Designing an antibody against a Marinobacter DUF2384 domain-containing protein

How does an antibody grip a surface where acidic, basic and greasy side chains lie close together? Burying a charge costs hydration unless a partner replaces the water, while hydrophobic groups need a snug fit. This site on a Marinobacter DUF2384 domain-containing protein poses both problems. All structures and outcomes here are predictions, and none rests on a binding measurement.

Target: MTEIKVTCQKLASRISEKLELSADEQYQLFSAASQGIDRDSGGRGLDQIKVSYVLGILIAVYICFSDPKRAVQHLRRPNSDFPFDGRSPLDLMMTGTEGLRLTRKYFDEKAQPLGKDDPVYKWALNSILSD

Starting Fv: VH: QVQLQQPGAELVRPGASVKLSCKASGYTFTSPLMNWFKQRPDQGLEWIGRIDPANGNTHYNQKFKDKAILTVDRSSSTAYMQLSSLTSEDSAVYYCTRYSSSEESGSAFAYWGQGTSVTVSS VL: DVVMTQTPLSLPVSLGDQASISCRSSQTLSDGIHPNSLHWYLQKPGQSPKLLIYKASNRASGVPDRFSGSGSGTDFTLKISRVEAEDLGVYFCSQFYEDPYTFGGGTKLEIK

Structure prediction before any mutation:
């Protein structure tokens, strides 16, 4: 399988499509000024660490559900489990890097850790990157 | 130590309103959501709703949407619940509570106020 | 709304007896990732509820090992292997999976 190199901007765009993010949600998740203060930053304001966290979370949740539609629905649904405490995972992710870290940890613990050569991991990544 | 302080009792008249307080201490007030429950004698607890203290966003049990208004005052680390148009059916003990911040006891309410007993009587 | 049905409503016991309380939910309390959101509380007169068991089978901090929870799907059980005087009160099962959060009607554990 040929490995495809993907820019941070392309990753953010694909993730936004898969999660059906509004413009405000995109700013909250990916902007270096994640507080919504600088809406004019465009692609120049992308936080690569945040994009990496969101990608990792989406891969893990795709693995957990084996169904991208259910995975996305789960991320938007209020969740009473720690650390969400009634927030949806997406809402916690939008609070900043610590919310992203807690959410990533949660789903990594739910998903069996898989190497990048594992077919299930490749399926998840390809599902996110494909149109 | 996590503490949620509630006044012990409120005596109110039918048709009036009451505003119940829940003063939090021993943790970062804006981090966990605050939840409210109603308990009438010999009955189980009913969930009224929750509020995010960081931004004031609320979610209500539809049964209580026209009865209760949840608010917070971040400067005093206090959550409030206003109950309106009181009737005898509103006579109950009302609890504020929050989720445990521990991964080991998460998804459950471990920290409860002592409850406020509201009596609606003419 | 998820209905939580407890049986029995009253459970008279002698000290040292084994006790068993059943809870049935009207739907499953998990999507496979969210853990079983079935929790057990004890409430003594004049006190707030106290968490005993979370996620069906996990004892909360400080809860004696004579308490155990089990079950999955829609059928759950709380067991007390040897009832002590401090165990008397009303037991509630609850679910925090689906809004609105709901509790069972309670089971009063009392000395006969």
């Amino acid at each position: 399988m040929t490995e495809i190199k993907v820019t941070c901007q392309k990753l953010a765009s694909r993730i936004s499509e898969k999660l059906e993010l509004s413009a405000d949600e995109q700013y909250q998740l990916f902007s270096a000024a994640s507080q919504g203060i600088d809406r004019d930053s465009g692609g120049r304001g992308l936080d690569q660490i945040k994009v990496s966290y969101v990608l990792g979370i989406l891969i893990a949740v795709y693995i957990c559900f084996s169904d991208p539609k259910r995975a996305v629905q789960h991320l938007r649904r209020p969740n009473s489990d720690f650390p969400f405490d009634g927030r949806s995972p997406l809402d916690l992710m939008m609070t900043g890097t610590e919310g992203l870290r807690l959410t990533r940890k949660y789903f990594d613990e739910k998903a069996q850790p898989l190497g990048k050569d594992d077919p299930v991991y490749k399926w998840a990544l390809n599902s996110i990157l494909s149109d | 130590q996590v503490q949620l302080q509630q006044p012990g009792a409120e005596l109110v008249r039918p048709g009036a309103s009451v505003k119940l307080s829940c003063k939090a201490s021993g943790y970062t007030f804006t981090s966990p959501l605050m939840n409210w429950f109603k308990q009438r004698p010999d009955q189980g607890l009913e969930w009224i709703g929750r509020i995010d203290p960081a931004n004031g966003n609320t979610h209500y049990n539809q049964k209580f949407k026209d009865k209760a208004i949840l608010t917070v005052d971040r400067s005093s680390s206090t959550a409030y619940m206003q109950l309106s148009s009181l009737t005898s059916e509103d006579s109950a003990v009302y609890y504020c509570t929050r989720y445990s911040s521990s991964e080991e006891s998460g998804s459950a309410f471990a920290y409860w106020g002592q409850g406020t007993s509201v009596t609606v009587s003419s | 709304d998820v209905v939580m049905t407890q049986t029995p409503l009253s459970l008279p016991v002698s000290l040292g007896d084994q006790a068993s309380i059943s809870c049935r939910s009207s739907q499953t309390l998990s999507d496979g990732i969210h853990p079983n959101s079935l929790h057990w509380y004890l409430q003594k007169p004049g006190q707030s509820p106290k968490l005993l068991i979370y996620k069906a089978s996990n004892r909360a901090s400080g809860v004696p090992d004579r308490f155990s929870g089990s079950g999955s799907g829609t059928d759950f059980t709380l067991k007390i292997s040897r009832v002590e005087a401090e165990d008397l009160g009303v037991y509630f099962c609850s679910q925090f999976y689906e809004d609105p959060y709901t509790f069972g009607g309670g089971t009063k554990l009392e000395i006969k």

HC and LC mark the antibody's heavy and light chains, each numbered sequentially; residues without a chain label belong to the target. The site joins a loop stretch, Arg77 to Arg87, with helices bearing Phe65, His74 and Lys110. Each trial mutates the reference, the best design so far.

Would HC P32R with HC L33M, both in CDR-H1, tighten or loosen the predicted grip?

Result: Tighten it, and this becomes the reference. HC Pro32 has no steady contact, whereas arginine forms a salt bridge with Asp85. HC Leu33 rests on Gly86 and Arg87; methionine rests on Asp85 and Arg87. HC Arg50 also gains a hydrogen bond to the Gly86 backbone, while HC Ser31 loses one to Arg87. Engaging the acidic Asp85 plausibly helps, though neither mutation is isolated.

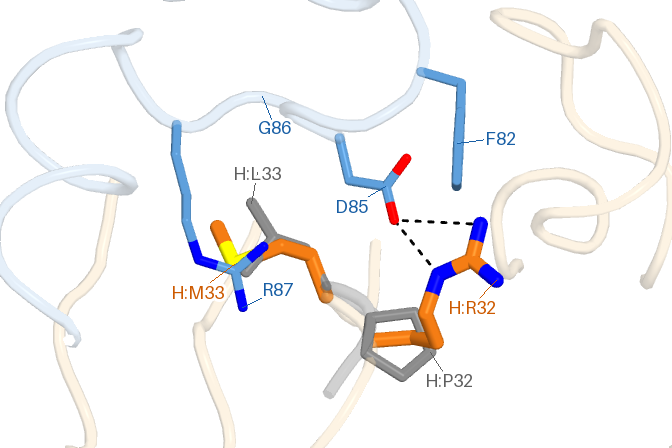
HC P32R and L33M beside Asp85, Gly86 and Arg87, with old side chains gray, new ones orange and target residues blue. Each close-up shows one of several predicted models, with close polar atoms joined by dashes; only those that persist from model to model count as bonds in the text.

Does the HC S31W, HC R50Y variant hold the target more tightly?

Result: Seemingly not; its predicted grip is far looser, with no reliable docking. HC Ser31 only grazes Arg87, but HC Arg50, in CDR-H2, lies against Gly86 and bonds to its backbone. Tyrosine may be unable to reproduce that bond, or tryptophan may crowd the edge.

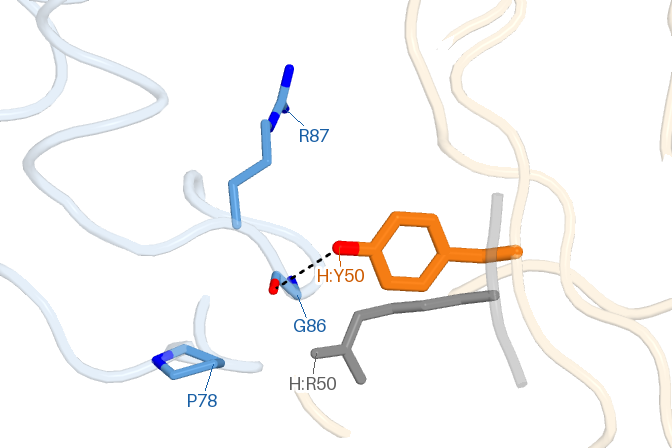
HC R50Y near Pro78, Gly86 and Arg87.

Is a colleague right that HC R50F with LC I33W weakens binding?

Result: Yes, greatly, by prediction; no trustworthy complex emerges. Phenylalanine's ring cannot donate HC Arg50's hydrogen bond. LC Ile33, in CDR-L1, nestles among Cys64, Phe65, His74 and Lys110, where tryptophan may be too large.

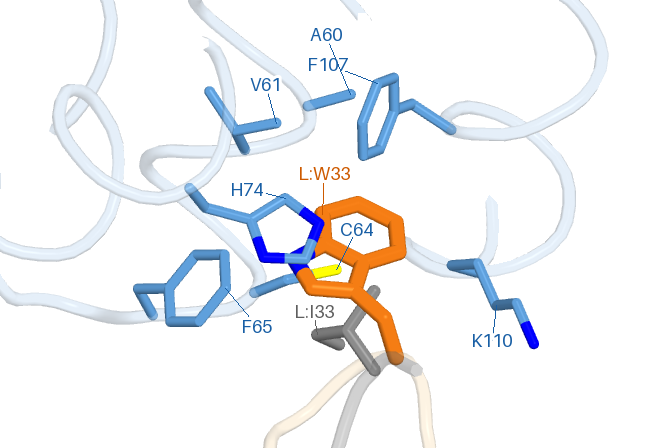
LC I33W among Cys64, Phe65, His74, Phe107 and Lys110.

Claim: HC R32Y, HC Y99N and LC D31L together make a better binder. Agree or disagree?

Result: Disagree; predicted binding is far worse, and the placement is uncertain. The mutations remove HC Arg32's salt bridge to Asp85, the HC Tyr99 ring lying on Ser80 and Asp85, and the LC Asp31 carboxylate beside His74, to which that residue hydrogen-bonds. Any of these losses could matter.

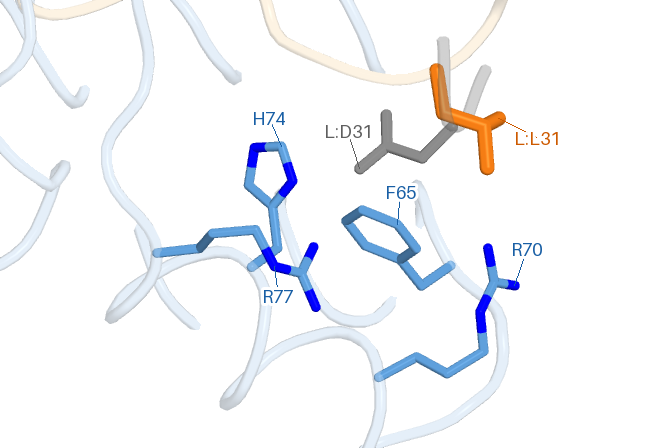
LC D31L, laid onto the reference pose, near Phe65, Arg70 and His74.

If built, would HC Y99R with LC Y97F beat the reference?

Result: Most likely yes, by prediction, and both carry forward. In CDR-H3, arginine keeps tyrosine's packing on Ser80 and Asp85, adding a hydrogen bond to the former and a salt bridge to the latter. In CDR-L3, phenylalanine lies against Arg77 and makes a backbone hydrogen bond to it, where the reference's tyrosine has no steady contact. These gains appear to outweigh the loss of HC Arg32's salt bridge and some LC His34 contacts.

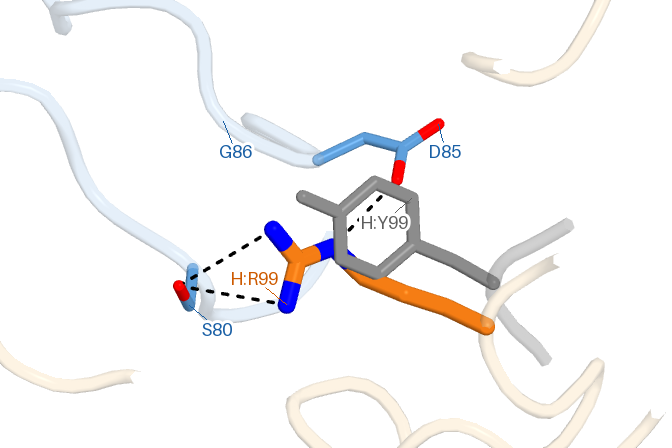
HC Y99R beside Ser80, Asp85 and Gly86.

Would HC M33K with LC F97G tighten or loosen the modelled grip?

Result: Loosen it greatly, leaving no convincing arrangement. HC Met33 sits against Asp85 and Arg87, so lysine would meet a like charge as well as an opposite one. Glycine removes the ring on Arg77 and may make CDR-L3 too flexible.

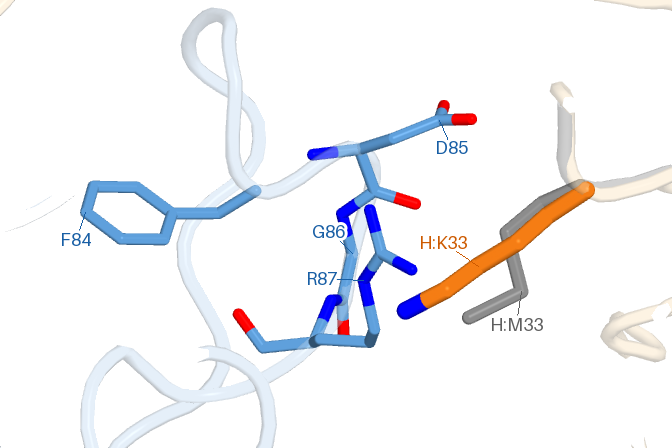
HC M33K, laid onto the reference pose, near Asp85, Gly86 and Arg87.

Does the HC R50I, LC F96Q variant hold on more tightly?

Result: Seemingly not; it is predicted to be far weaker and cannot be placed with confidence. Isoleucine's side chain cannot bond to Gly86. LC Phe96 bonds to Ser80 through its backbone, which glutamine could also do. Tyrosine, phenylalanine and isoleucine at HC 50 all accompany large losses, suggesting arginine matters, although each comes with another mutation.

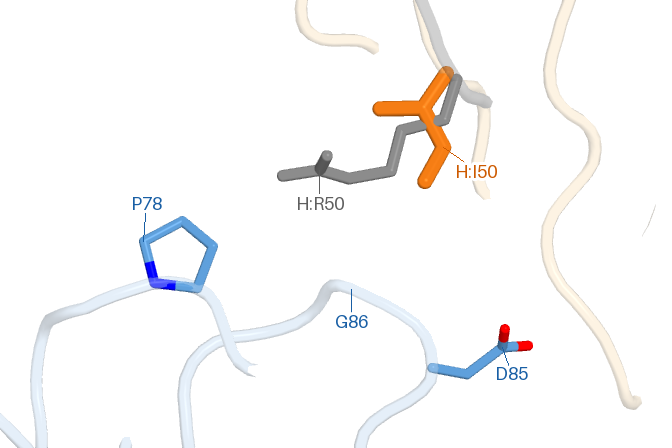
HC R50I, laid onto the reference pose, near Pro78, Asp85 and Gly86.

A colleague expects LC F97T with LC E98D to bind more poorly. Is that so?

Result: Yes, far more poorly in the model. Threonine gives up phenylalanine's packing and backbone bond with Arg77 and merely brushes Ser80. Aspartate forms a salt bridge with Arg77, which glutamate hardly reaches, but HC Arg99 loses a hydrogen bond to Ser80. The new charge pair apparently cannot cover the losses.

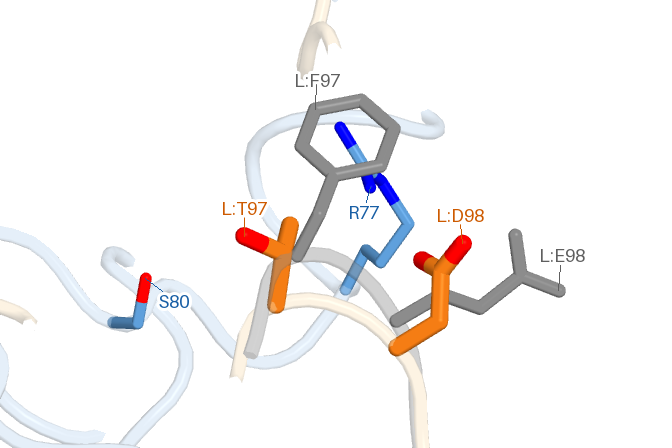
LC F97T and E98D near Arg77 and Ser80.

Claim: HC S31E, LC G32P and LC H34Q together improve binding. Agree or disagree?

Result: Agree; predicted binding improves, and all three join the reference. Proline settles against Phe65, which glycine only skims, and may stiffen CDR-L1. Glutamine keeps histidine's hydrogen bond to Asn79 and trades the one to Asp81 for packing. HC Glu31, like serine, scarcely meets Asp85. The added nonpolar contact is a plausible cause, but is not isolated.

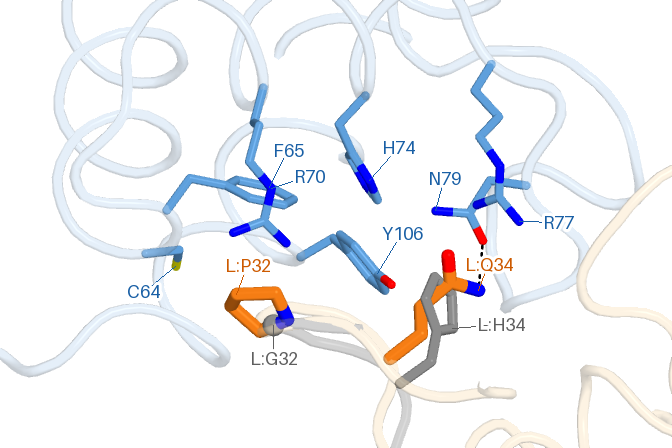
LC G32P and H34Q near Phe65, His74 and Asn79.

If built, would HC R32P with LC Q34I outdo the reference?

Result: Probably not; it is predicted to fall short. HC 32 makes little contact with either residue. Isoleucine leans on His74 and Asn79 but loses glutamine's hydrogen bond, and HC Arg99 shifts from Ser80 toward Phe82. A polar group seems better suited beside Asn79.

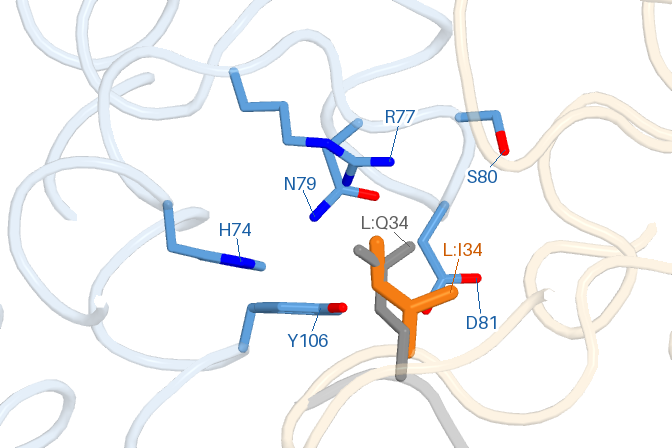
LC Q34I near His74, Asn79, Ser80 and Asp81.

Would HC G106T, LC F96A and LC F97L tighten or loosen the computed grip?

Result: Loosen it greatly. Threonine adds packing on Phe82, which glycine barely reaches, and alanine keeps the backbone bond to Ser80. However, leucine loses Arg77, and HC Arg99 loses a Ser80 hydrogen bond and its packing on Asp85. As with glycine and threonine at LC 97, the missing ring is a reasonable suspect.

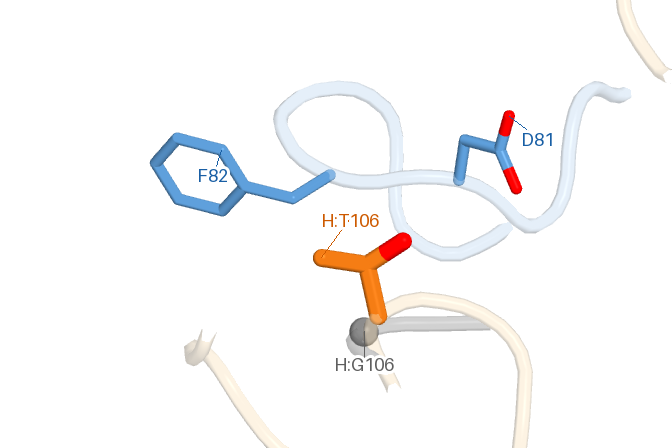
HC G106T beside Asp81 and Phe82.

Does the HC M33S, LC I33V, LC F96S variant hold on more tightly?

Result: Seemingly not; its predicted grip stays similar, and the reference stands. HC Ser33 replaces methionine's packing with extra hydrogen bonds to Asp85. Valine keeps all of isoleucine's neighbours and adds a backbone bond to Tyr106. LC Ser96 retains the backbone bond to Ser80. These smaller residues seem tolerated together, though gains and losses may cancel.

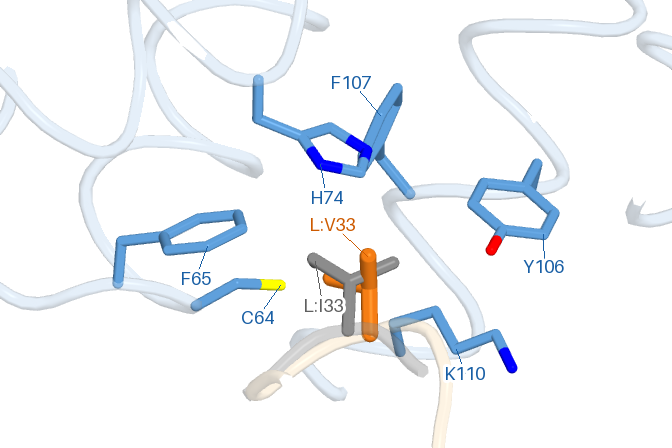
LC I33V among Cys64, Phe65, His74, Tyr106, Phe107 and Lys110.

Is a colleague right that LC F96L with LC E98D binds more poorly?

Result: Yes, the prediction is far worse. Leucine loses the backbone bond to Ser80, and aspartate, like glutamate, only grazes Arg77. HC Arg99 also loses a Ser80 hydrogen bond, and HC Glu103 its salt bridge to Lys105. Since serine is tolerated at LC 96, disturbed loop geometry seems a likelier cause than the missing ring alone.

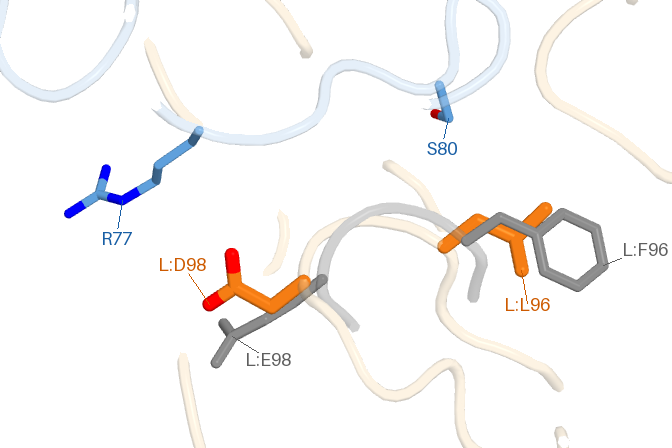
LC F96L and E98D near Arg77 and Ser80.

Claim: HC S107I with LC D99E makes a better binder. Agree or disagree?

Result: Disagree; modelled binding is far worse. HC Ser107 fits against Ser80 and Asp81, while isoleucine makes no steady contact. Glutamate loses most of aspartate's contact with Pro78. HC Arg32 regains its Asp85 salt bridge, but HC Met33 lets go of Asp85 and HC Arg50 loses its Gly86 bond. A bulky hydrophobe may fit this polar spot poorly.

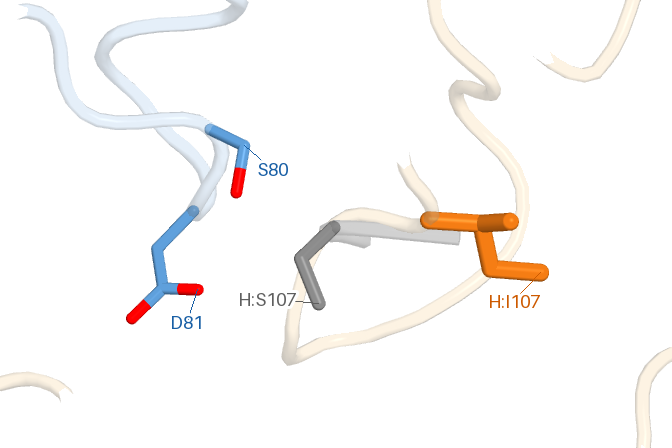
HC S107I near Ser80 and Asp81.

If built, would HC R99Y with LC D99E beat the reference?

Result: Probably not; predicted binding is weaker. Tyrosine still lies on Ser80 and Asp85 but lacks arginine's hydrogen bonds and salt bridge, while glutamate keeps the Pro78 contact. Salt bridges from HC Arg32 to Asp85 and LC Glu98 to Arg77 appear without restoring the balance. Both comparisons at HC 99 thus point to arginine over tyrosine, though neither isolates it.

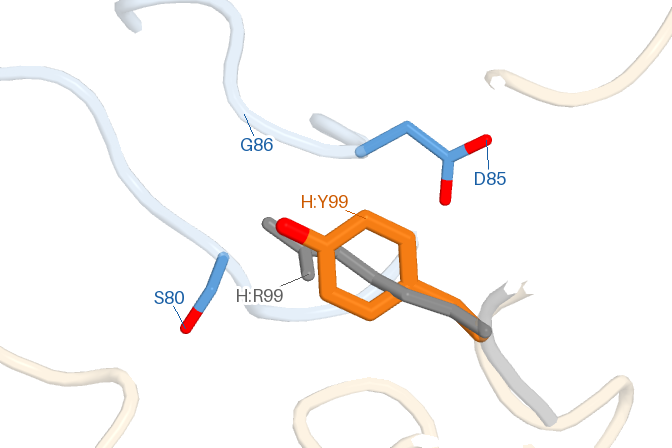
HC R99Y beside Ser80, Asp85 and Gly86.

The best design carries HC S31E, P32R, L33M and Y99R with LC G32P, H34Q and Y97F. It is predicted to bind far better than the start, with a confidently modelled interface.

Final Fv: VH: QVQLQQPGAELVRPGASVKLSCKASGYTFTERMMNWFKQRPDQGLEWIGRIDPANGNTHYNQKFKDKAILTVDRSSSTAYMQLSSLTSEDSAVYYCTRRSSSEESGSAFAYWGQGTSVTVSS VL: DVVMTQTPLSLPVSLGDQASISCRSSQTLSDPIQPNSLHWYLQKPGQSPKLLIYKASNRASGVPDRFSGSGSGTDFTLKISRVEAEDLGVYFCSQFFEDPYTFGGGTKLEIK

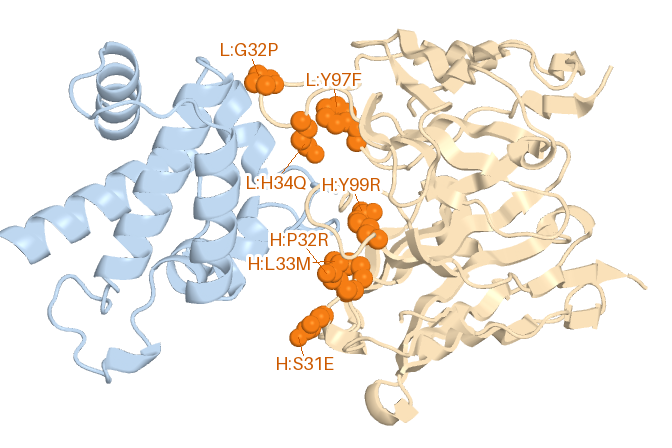
The final complex, with the target pale blue, the binder pale orange and side chains that differ from the start as orange spheres.

So what does this target want? Along its loop, the predictions favor arginine at HC 99 for Ser80 and Asp85, arginine at HC 50 for the Gly86 backbone, and phenylalanine at LC 97 against Arg77. They favor methionine or serine at HC 33, a polar residue at LC 34 for Asn79, a small one at HC 107, and an LC 96 backbone that reaches Ser80. HC Glu103 and LC Lys55 supply opposite charges for Lys105 and Asp81. At the helices, they favor proline at LC 32 on Phe65 and a compact branched hydrophobe at LC 33.

Because mutations always come in groups, these preferences remain inferences. The predictions argue against replacing either key arginine, removing the LC 97 ring, adding bulk at LC 33 or HC 107, putting lysine at HC 33, or trading established loop contacts for a new salt bridge.